The target is a 5-carboxymethyl-2-hydroxymuconate isomerase from Chitinivorax, or possibly one domain of it. The site comprises a helical stretch near its C-terminus, the start of the following strand and a nearby loop. The binder is a 119-residue nanobody, numbered sequentially along its chain rather than by antibody convention. All structures and effects on binding are computed predictions, not measurements.

Target sequence: MPHLILEYTANLHPHADRQALFHRLHETMMASGEFLLDEIKSRAICLDDYFVGAGGDHHAFAHLKIHMLDKRDGAVMARIAQSLLPVLSEAYQTALTSLQCQICVEVVPIRSDGYFKVVS

Starting nanobody: QVQLVESGGGLVQAGGSLRLSCAASGYTSGIRAVGWYRQAPGKERELVAGIIFDFDLPYYADSVKGRFTISRDNAKNTVYLQMNSLKPEDTAVYYCAANVRGSPTGLYWGQGTQVTVSS

Computed backbone of the complex, before any changes:
Amino acid sequence: MPHLILEYTANLHPHADRQALFHRLHETMMASGEFLLDEIKSRAICLDDYFVGAGGDHHAFAHLKIHMLDKRDGAVMARIAQSLLPVLSEAYQTALTSLQCQICVEVVPIRSDGYFKVVS
Amino acid sequence: QVQLVESGGGLVQAGGSLRLSCAASGYTSGIRAVGWYRQAPGKERELVAGIIFDFDLPYYADSVKGRFTISRDNAKNTVYLQMNSLKPEDTAVYYCAANVRGSPTGLYWGQGTQVTVSS
Repeated sequence: MPHLILEYTANLHPHADRQALFHRLHETMMASGEFLLDEIKSRAICLDDYFVGAGGDHHAFAHLKIHMLDKRDGAVMARIAQSLLPVLSEAYQTALTSLQCQICVEVVPIRSDGYFKVVS
Repeated sequence: QVQLVESGGGLVQAGGSLRLSCAASGYTSGIRAVGWYRQAPGKERELVAGIIFDFDLPYYADSVKGRFTISRDNAKNTVYLQMNSLKPEDTAVYYCAANVRGSPTGLYWGQGTQVTVSS
């Protein structure tokens, strides 16, 4: 644990480099002192079908879900998630400038007694 | 409604400098970001610099990074583009555009200002 899941509207695809973004997200996560680097796992899902408000090509969004074990204090989890918002915003600067773009970060607590892992 | 007025364009020799201004009026409290775009004859309009107001976060295209600086003065509702070490390739009409909360049609554009860089 943790897992980072980025969902983004297809019109955001050219606005950020996902590998560079993941690298910066992992650095920020590690700087919290709460995680080992090799345990942080990220993926991105490009959304071809999406709809915002009344519709239109000028709308975009990216939603980062951060799954982490609930053994942490809620305030600690919130601070970690908040620290990622500027990182995500910087990666999507051109979209935030030129589109009606929404950048969202959400912490998703995972029950510690329901998460299982094998490492080799 | 937002109105934008650019100024500061003109003719300059290669290696010279210009400072563009983008003065905003009207519903300025709704502006979330301002971008400077340029369009050369026969080319598509391109974003060269931008600033996101919530974080004062600047963006620069690779072609202008290190030479151009974007800044703003909140008291004057004005965004500036300082253009240094100008090249003939920078010759274009420069537009500022505002990204405004809730706009149904996208960006609000200024009329543009011509920048011409002679060799």

The first step is Asn99His in the binder's CDR3. The asparagine hydrogen-bonds to the target's Gln100 and to the backbone of its Leu96, Thr97 and Leu99, and rests against Thr97. The swap is predicted to weaken binding greatly. No reliable pose emerges, probably because a ring cannot reproduce the small amide's bonding geometry.

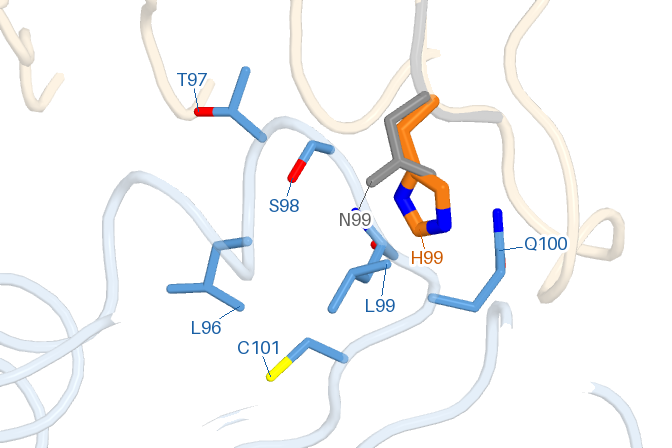
Asn99His overlaid on the earlier pose near target residues Leu96 to Cys101, with the old side chain gray, the new one orange and the target blue. Each close-up shows one of several predicted models, with close polar atoms joined by dashes; the description keeps to bonds found in a majority of the models.

Asn99Gly removes the same hydrogen-bonding side chain altogether. This variant is predicted to bind far more weakly and cannot be placed with confidence. Bulk alone therefore seems not to be the issue, and the amide itself appears to matter.

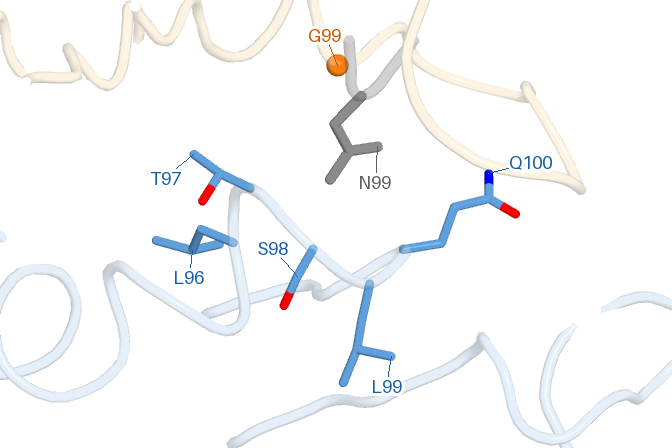
Asn99Gly beside target residues Leu96 to Gln100.

Leu107Thr alters a CDR3 residue that lies against the target's Ser98. Predicted binding falls sharply, and the pose becomes uncertain. The shorter, more polar threonine probably cannot cover the same surface.

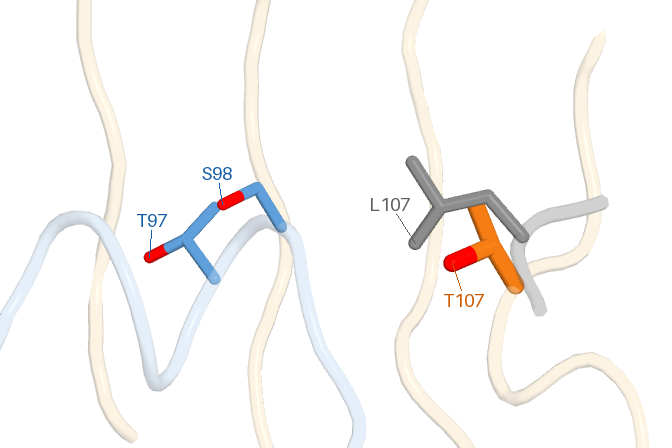
Leu107Thr beside the target's Thr97 and Ser98.

In CDR2, Gly50Ile adds a branched side chain where glycine just grazes the target's Thr97. A large weakening of binding is predicted. No dependable pose remains, suggesting that there is little room here.

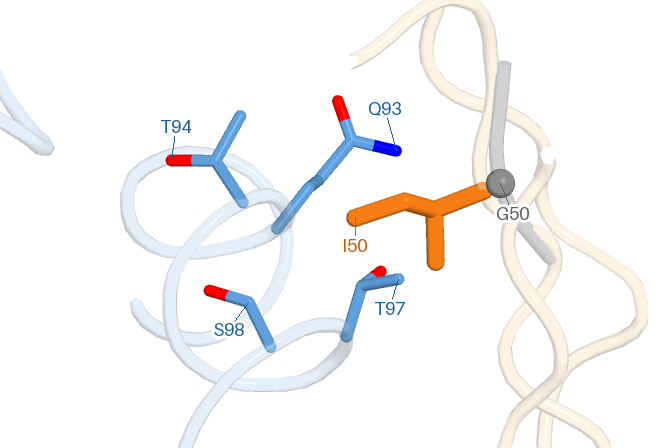
Gly50Ile overlaid on the earlier pose near the target's Gln93, Thr94, Thr97 and Ser98.

The next step, Phe55Asn, replaces a CDR2 ring that rests on the target's Ser89. Predicted binding is essentially unchanged, so the starting design remains the running best. The asparagine makes no lasting contact, and the binder's Arg32 and Leu57 lose their contacts with the target's Gln100 and Glu90, respectively. A new backbone hydrogen bond from the binder's Ser103 to the target's His58 may compensate.

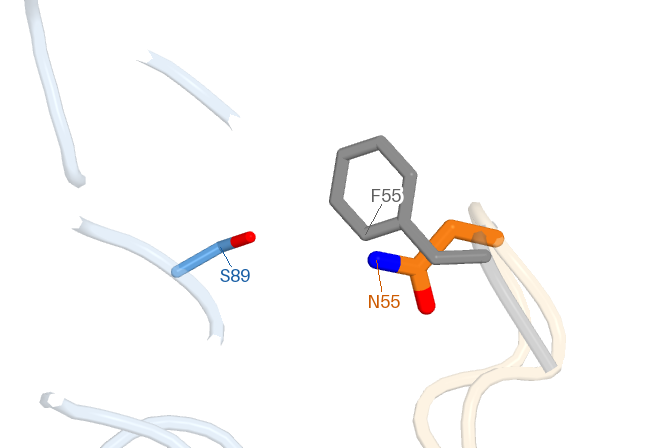
Phe55Asn beside the target's Ser89.

Val34Tyr enlarges a CDR1 residue that only brushes the target's Thr97. The swap is predicted to strengthen binding, and the variant becomes the running best. Tyrosine makes no more contact than valine, but the binder's Phe55 now also reaches the target's Pro86, Glu90 and Gln93. Meanwhile the binder's Arg32 loses its bond to the target's Gln100, and Leu57 stops packing against the target's Gln93. The benefit seems indirect, perhaps arising from how tyrosine supports the binding loops.

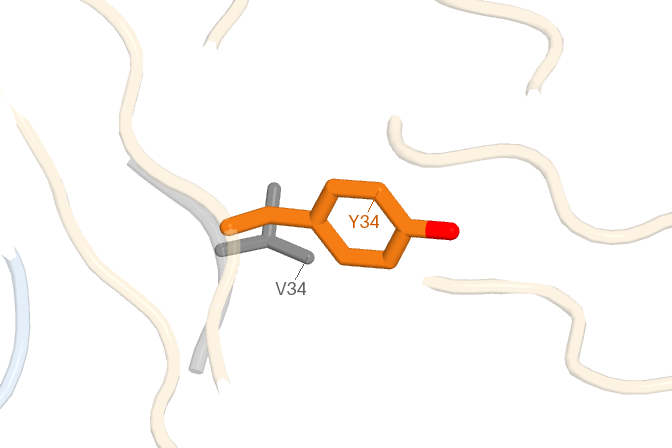
Val34Tyr, with no target residue close enough to draw.

Tyr34Trp puts a larger ring at this position, still at the fringe of the target's Thr97. The variant is predicted to bind much more weakly than the running best. It has no trustworthy pose, possibly because the indole is too large for the space that tyrosine fills.

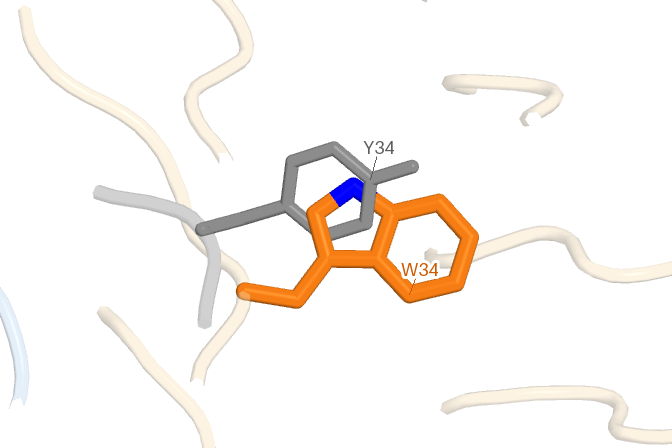
Tyr34Trp, with no target residue within drawing range.

Tyr34Phe removes only the hydroxyl from the same peripheral tyrosine. This is predicted to weaken binding. Phenylalanine still skims the target's Thr97, but the binder's Phe55 gives up its contacts with the target's Pro86, Glu90 and Gln93. The hydroxyl thus appears to help maintain that arrangement, although the contacts do not show how.

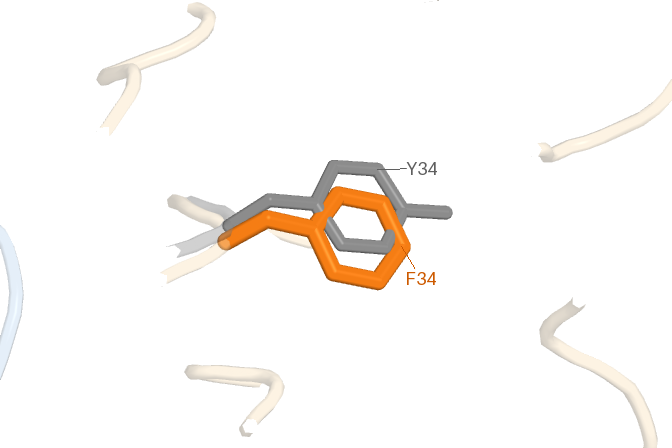
Tyr34Phe, with no target residue near enough to show.

Gly50Ile is next tried with Tyr34 present, the glycine still lying just within reach of the target's Thr97. Binding is again predicted to be far weaker, with no convincing pose. The same result in two backgrounds supports the idea that isoleucine crowds this spot.

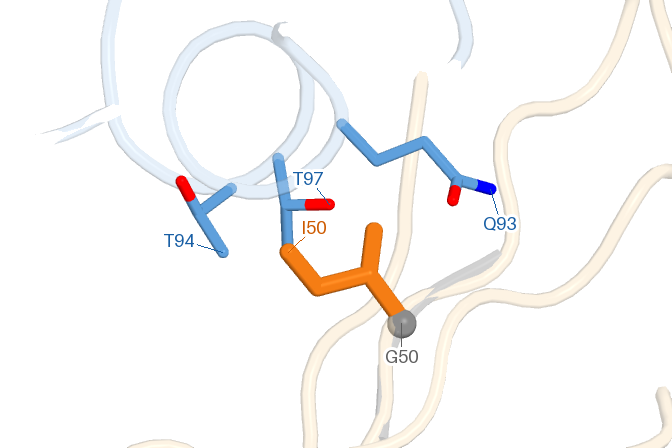
Gly50Ile overlaid on the earlier pose near the target's Gln93, Thr94 and Thr97.

Ser103Asp changes a CDR3 residue whose backbone hydrogen-bonds to the target's His58 in the running best. The swap is predicted to weaken binding severely, and the pose is left unresolved. Aspartate has the same backbone, so its charge or shape may instead disturb the loop that presents the bond.

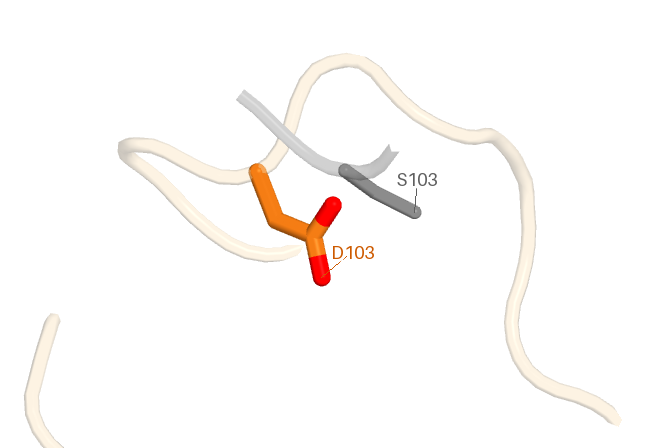
Ser103Asp overlaid on the earlier pose, with no target residue close enough to draw.

Arg101Lys keeps the positive charge of a CDR3 residue in only marginal contact with the target's Gln100. The variant is predicted to bind far more weakly and lacks a reliable pose. So light a contact does not explain the loss, though the arginine may help hold CDR3 in shape.

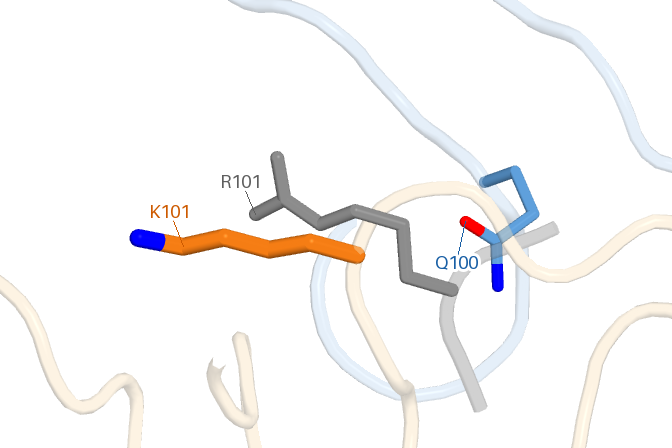
Arg101Lys beside the target's Gln100.

Phe55Ser removes the binder ring that now spans the target's Pro86, Ser89, Glu90 and Gln93. Weaker binding is predicted. Serine holds no stable contact, and the binder's Leu57 takes over from its Ile52 against the target's Gln93. Losing the ring probably costs more than it did with asparagine because it now covers more helix, although the replacements also differ.

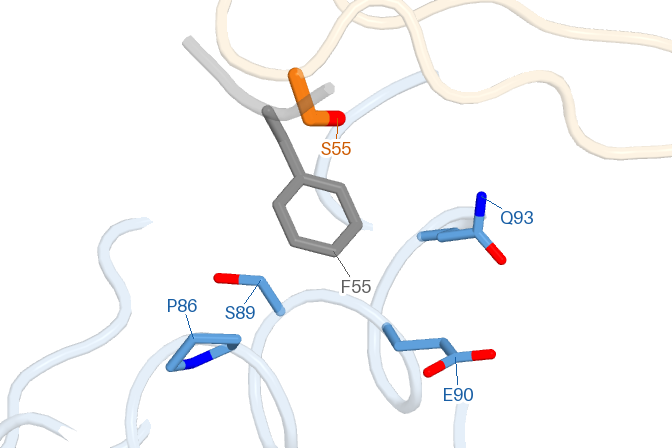
Phe55Ser beside the target's Pro86, Ser89, Glu90 and Gln93.

Leu107Val shortens the binder side chain resting on the target's Ser98 while keeping it hydrophobic. Predicted binding drops steeply, and no pose is well supported. With threonine and valine faring alike, leucine's reach and shape seem to matter more than hydrophobicity alone.

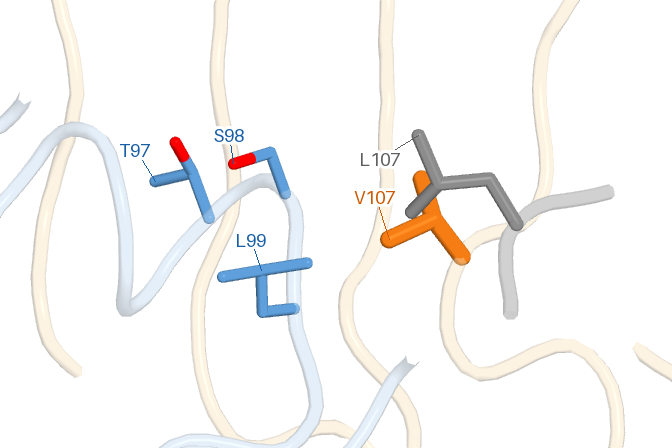
Leu107Val beside the target's Thr97, Ser98 and Leu99.

Pro58Ile replaces a CDR2 proline that, in the running best, scarcely meets the target's Gln93. The variant is predicted to bind more tightly and becomes the running best. Isoleucine is equally peripheral, but its neighbors shift. The binder's Phe55 exchanges the target's Glu90 and Gln93 for Leu85, while the binder's Leu57 gains the target's Ser89 and loses a backbone hydrogen bond to Gln93. Removing proline's constraint may let CDR2 settle better along the helix.

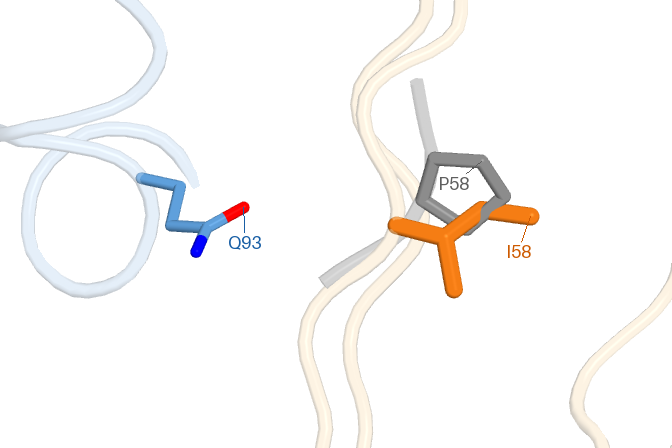
Pro58Ile beside the target's Gln93.

Arg32Thr changes a CDR1 residue that no longer has a persistent contact with the target. Predicted binding stays about the same, and the swap is not kept. Threonine makes no lasting contact either, suggesting that the arginine's original hydrogen bond is dispensable.

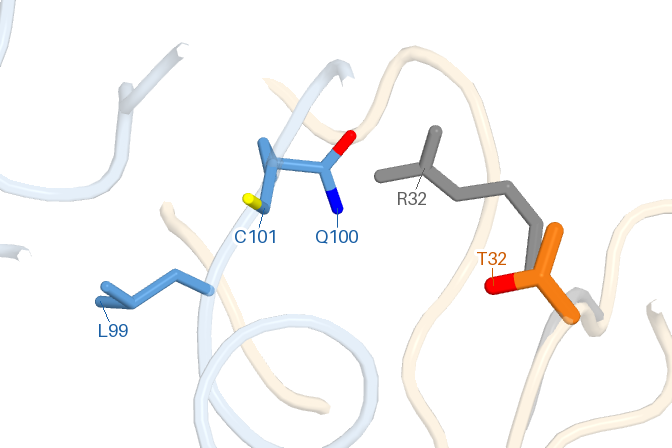
Arg32Thr near the target's Leu99, Gln100 and Cys101.

Ile52Val trims one carbon from a CDR2 residue lying against the target's Gln93 and Leu96. The swap is predicted to strengthen binding and joins the running best. Valine keeps the target's Leu96 and picks up Thr97, leaving Gln93 to the binder's Leu57. The smaller side chain may allow a closer fit to the end of the helix.

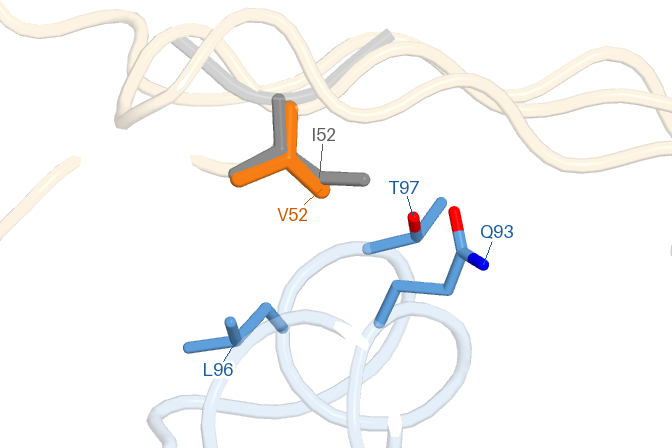
Ile52Val beside the target's Gln93, Leu96 and Thr97.

Asn99Leu puts a nonpolar residue of similar size in place of the binder amide that bonds to the target's backbone and Gln100. The variant is predicted to bind much more weakly. Leucine packs against the target's Leu99, and the binder's Ser103 gains a backbone bond to the target's Gln100, but the asparagine's hydrogen bonds are gone. As with histidine and glycine, the likely cause is the loss of that network.

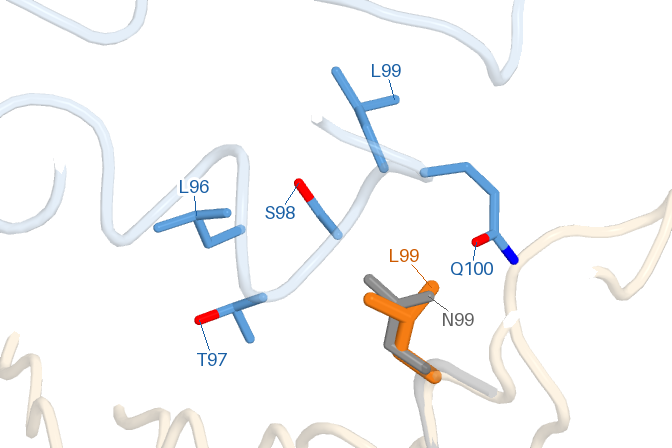
Asn99Leu beside target residues Leu96 to Gln100.

The best design overall carries Val34Tyr, Pro58Ile and Ile52Val. It is predicted to bind far more tightly than the starting nanobody, and its interface is modelled with confidence.

Final nanobody: QVQLVESGGGLVQAGGSLRLSCAASGYTSGIRAYGWYRQAPGKERELVAGIVFDFDLIYYADSVKGRFTISRDNAKNTVYLQMNSLKPEDTAVYYCAANVRGSPTGLYWGQGTQVTVSS

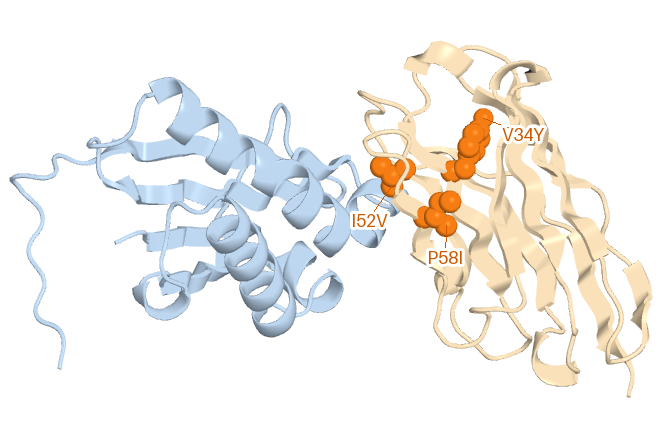
The final complex, with the target pale blue, the binder pale orange and the changed side chains as orange spheres.

For this target, the predictions favor a binder that combines precise hydrogen bonding with close packing along the helix. In CDR3, they favor the amide of Asn99, which bonds to the target's Gln100 and the backbone of its Leu96, Thr97 and Leu99, and the full length of Leu107 over the target's Ser98. The loop's backbone adds bonds from Val100 and Gly102 to the target's Gln100, and from Ser103 and Pro104 to the target's His58.

Along the helix, the favored side chains are hydrophobic or aromatic. The binder's Phe55 covers the target's Leu85, Pro86 and Ser89, and a compact Val52 fits against the target's Leu96 and Thr97. The binder's Leu57, Tyr59 and framework Leu47 complete this surface, although none is varied here. At its edge, the predictions prefer tyrosine at binder position 34 and isoleucine over proline at 58, while position 32 accepts arginine or threonine. They disfavor replacing the binder's Asn99, shortening its Leu107 or adding bulk at Gly50, as well as tryptophan or phenylalanine at 34, serine at 55, lysine at 101 and aspartate at 103.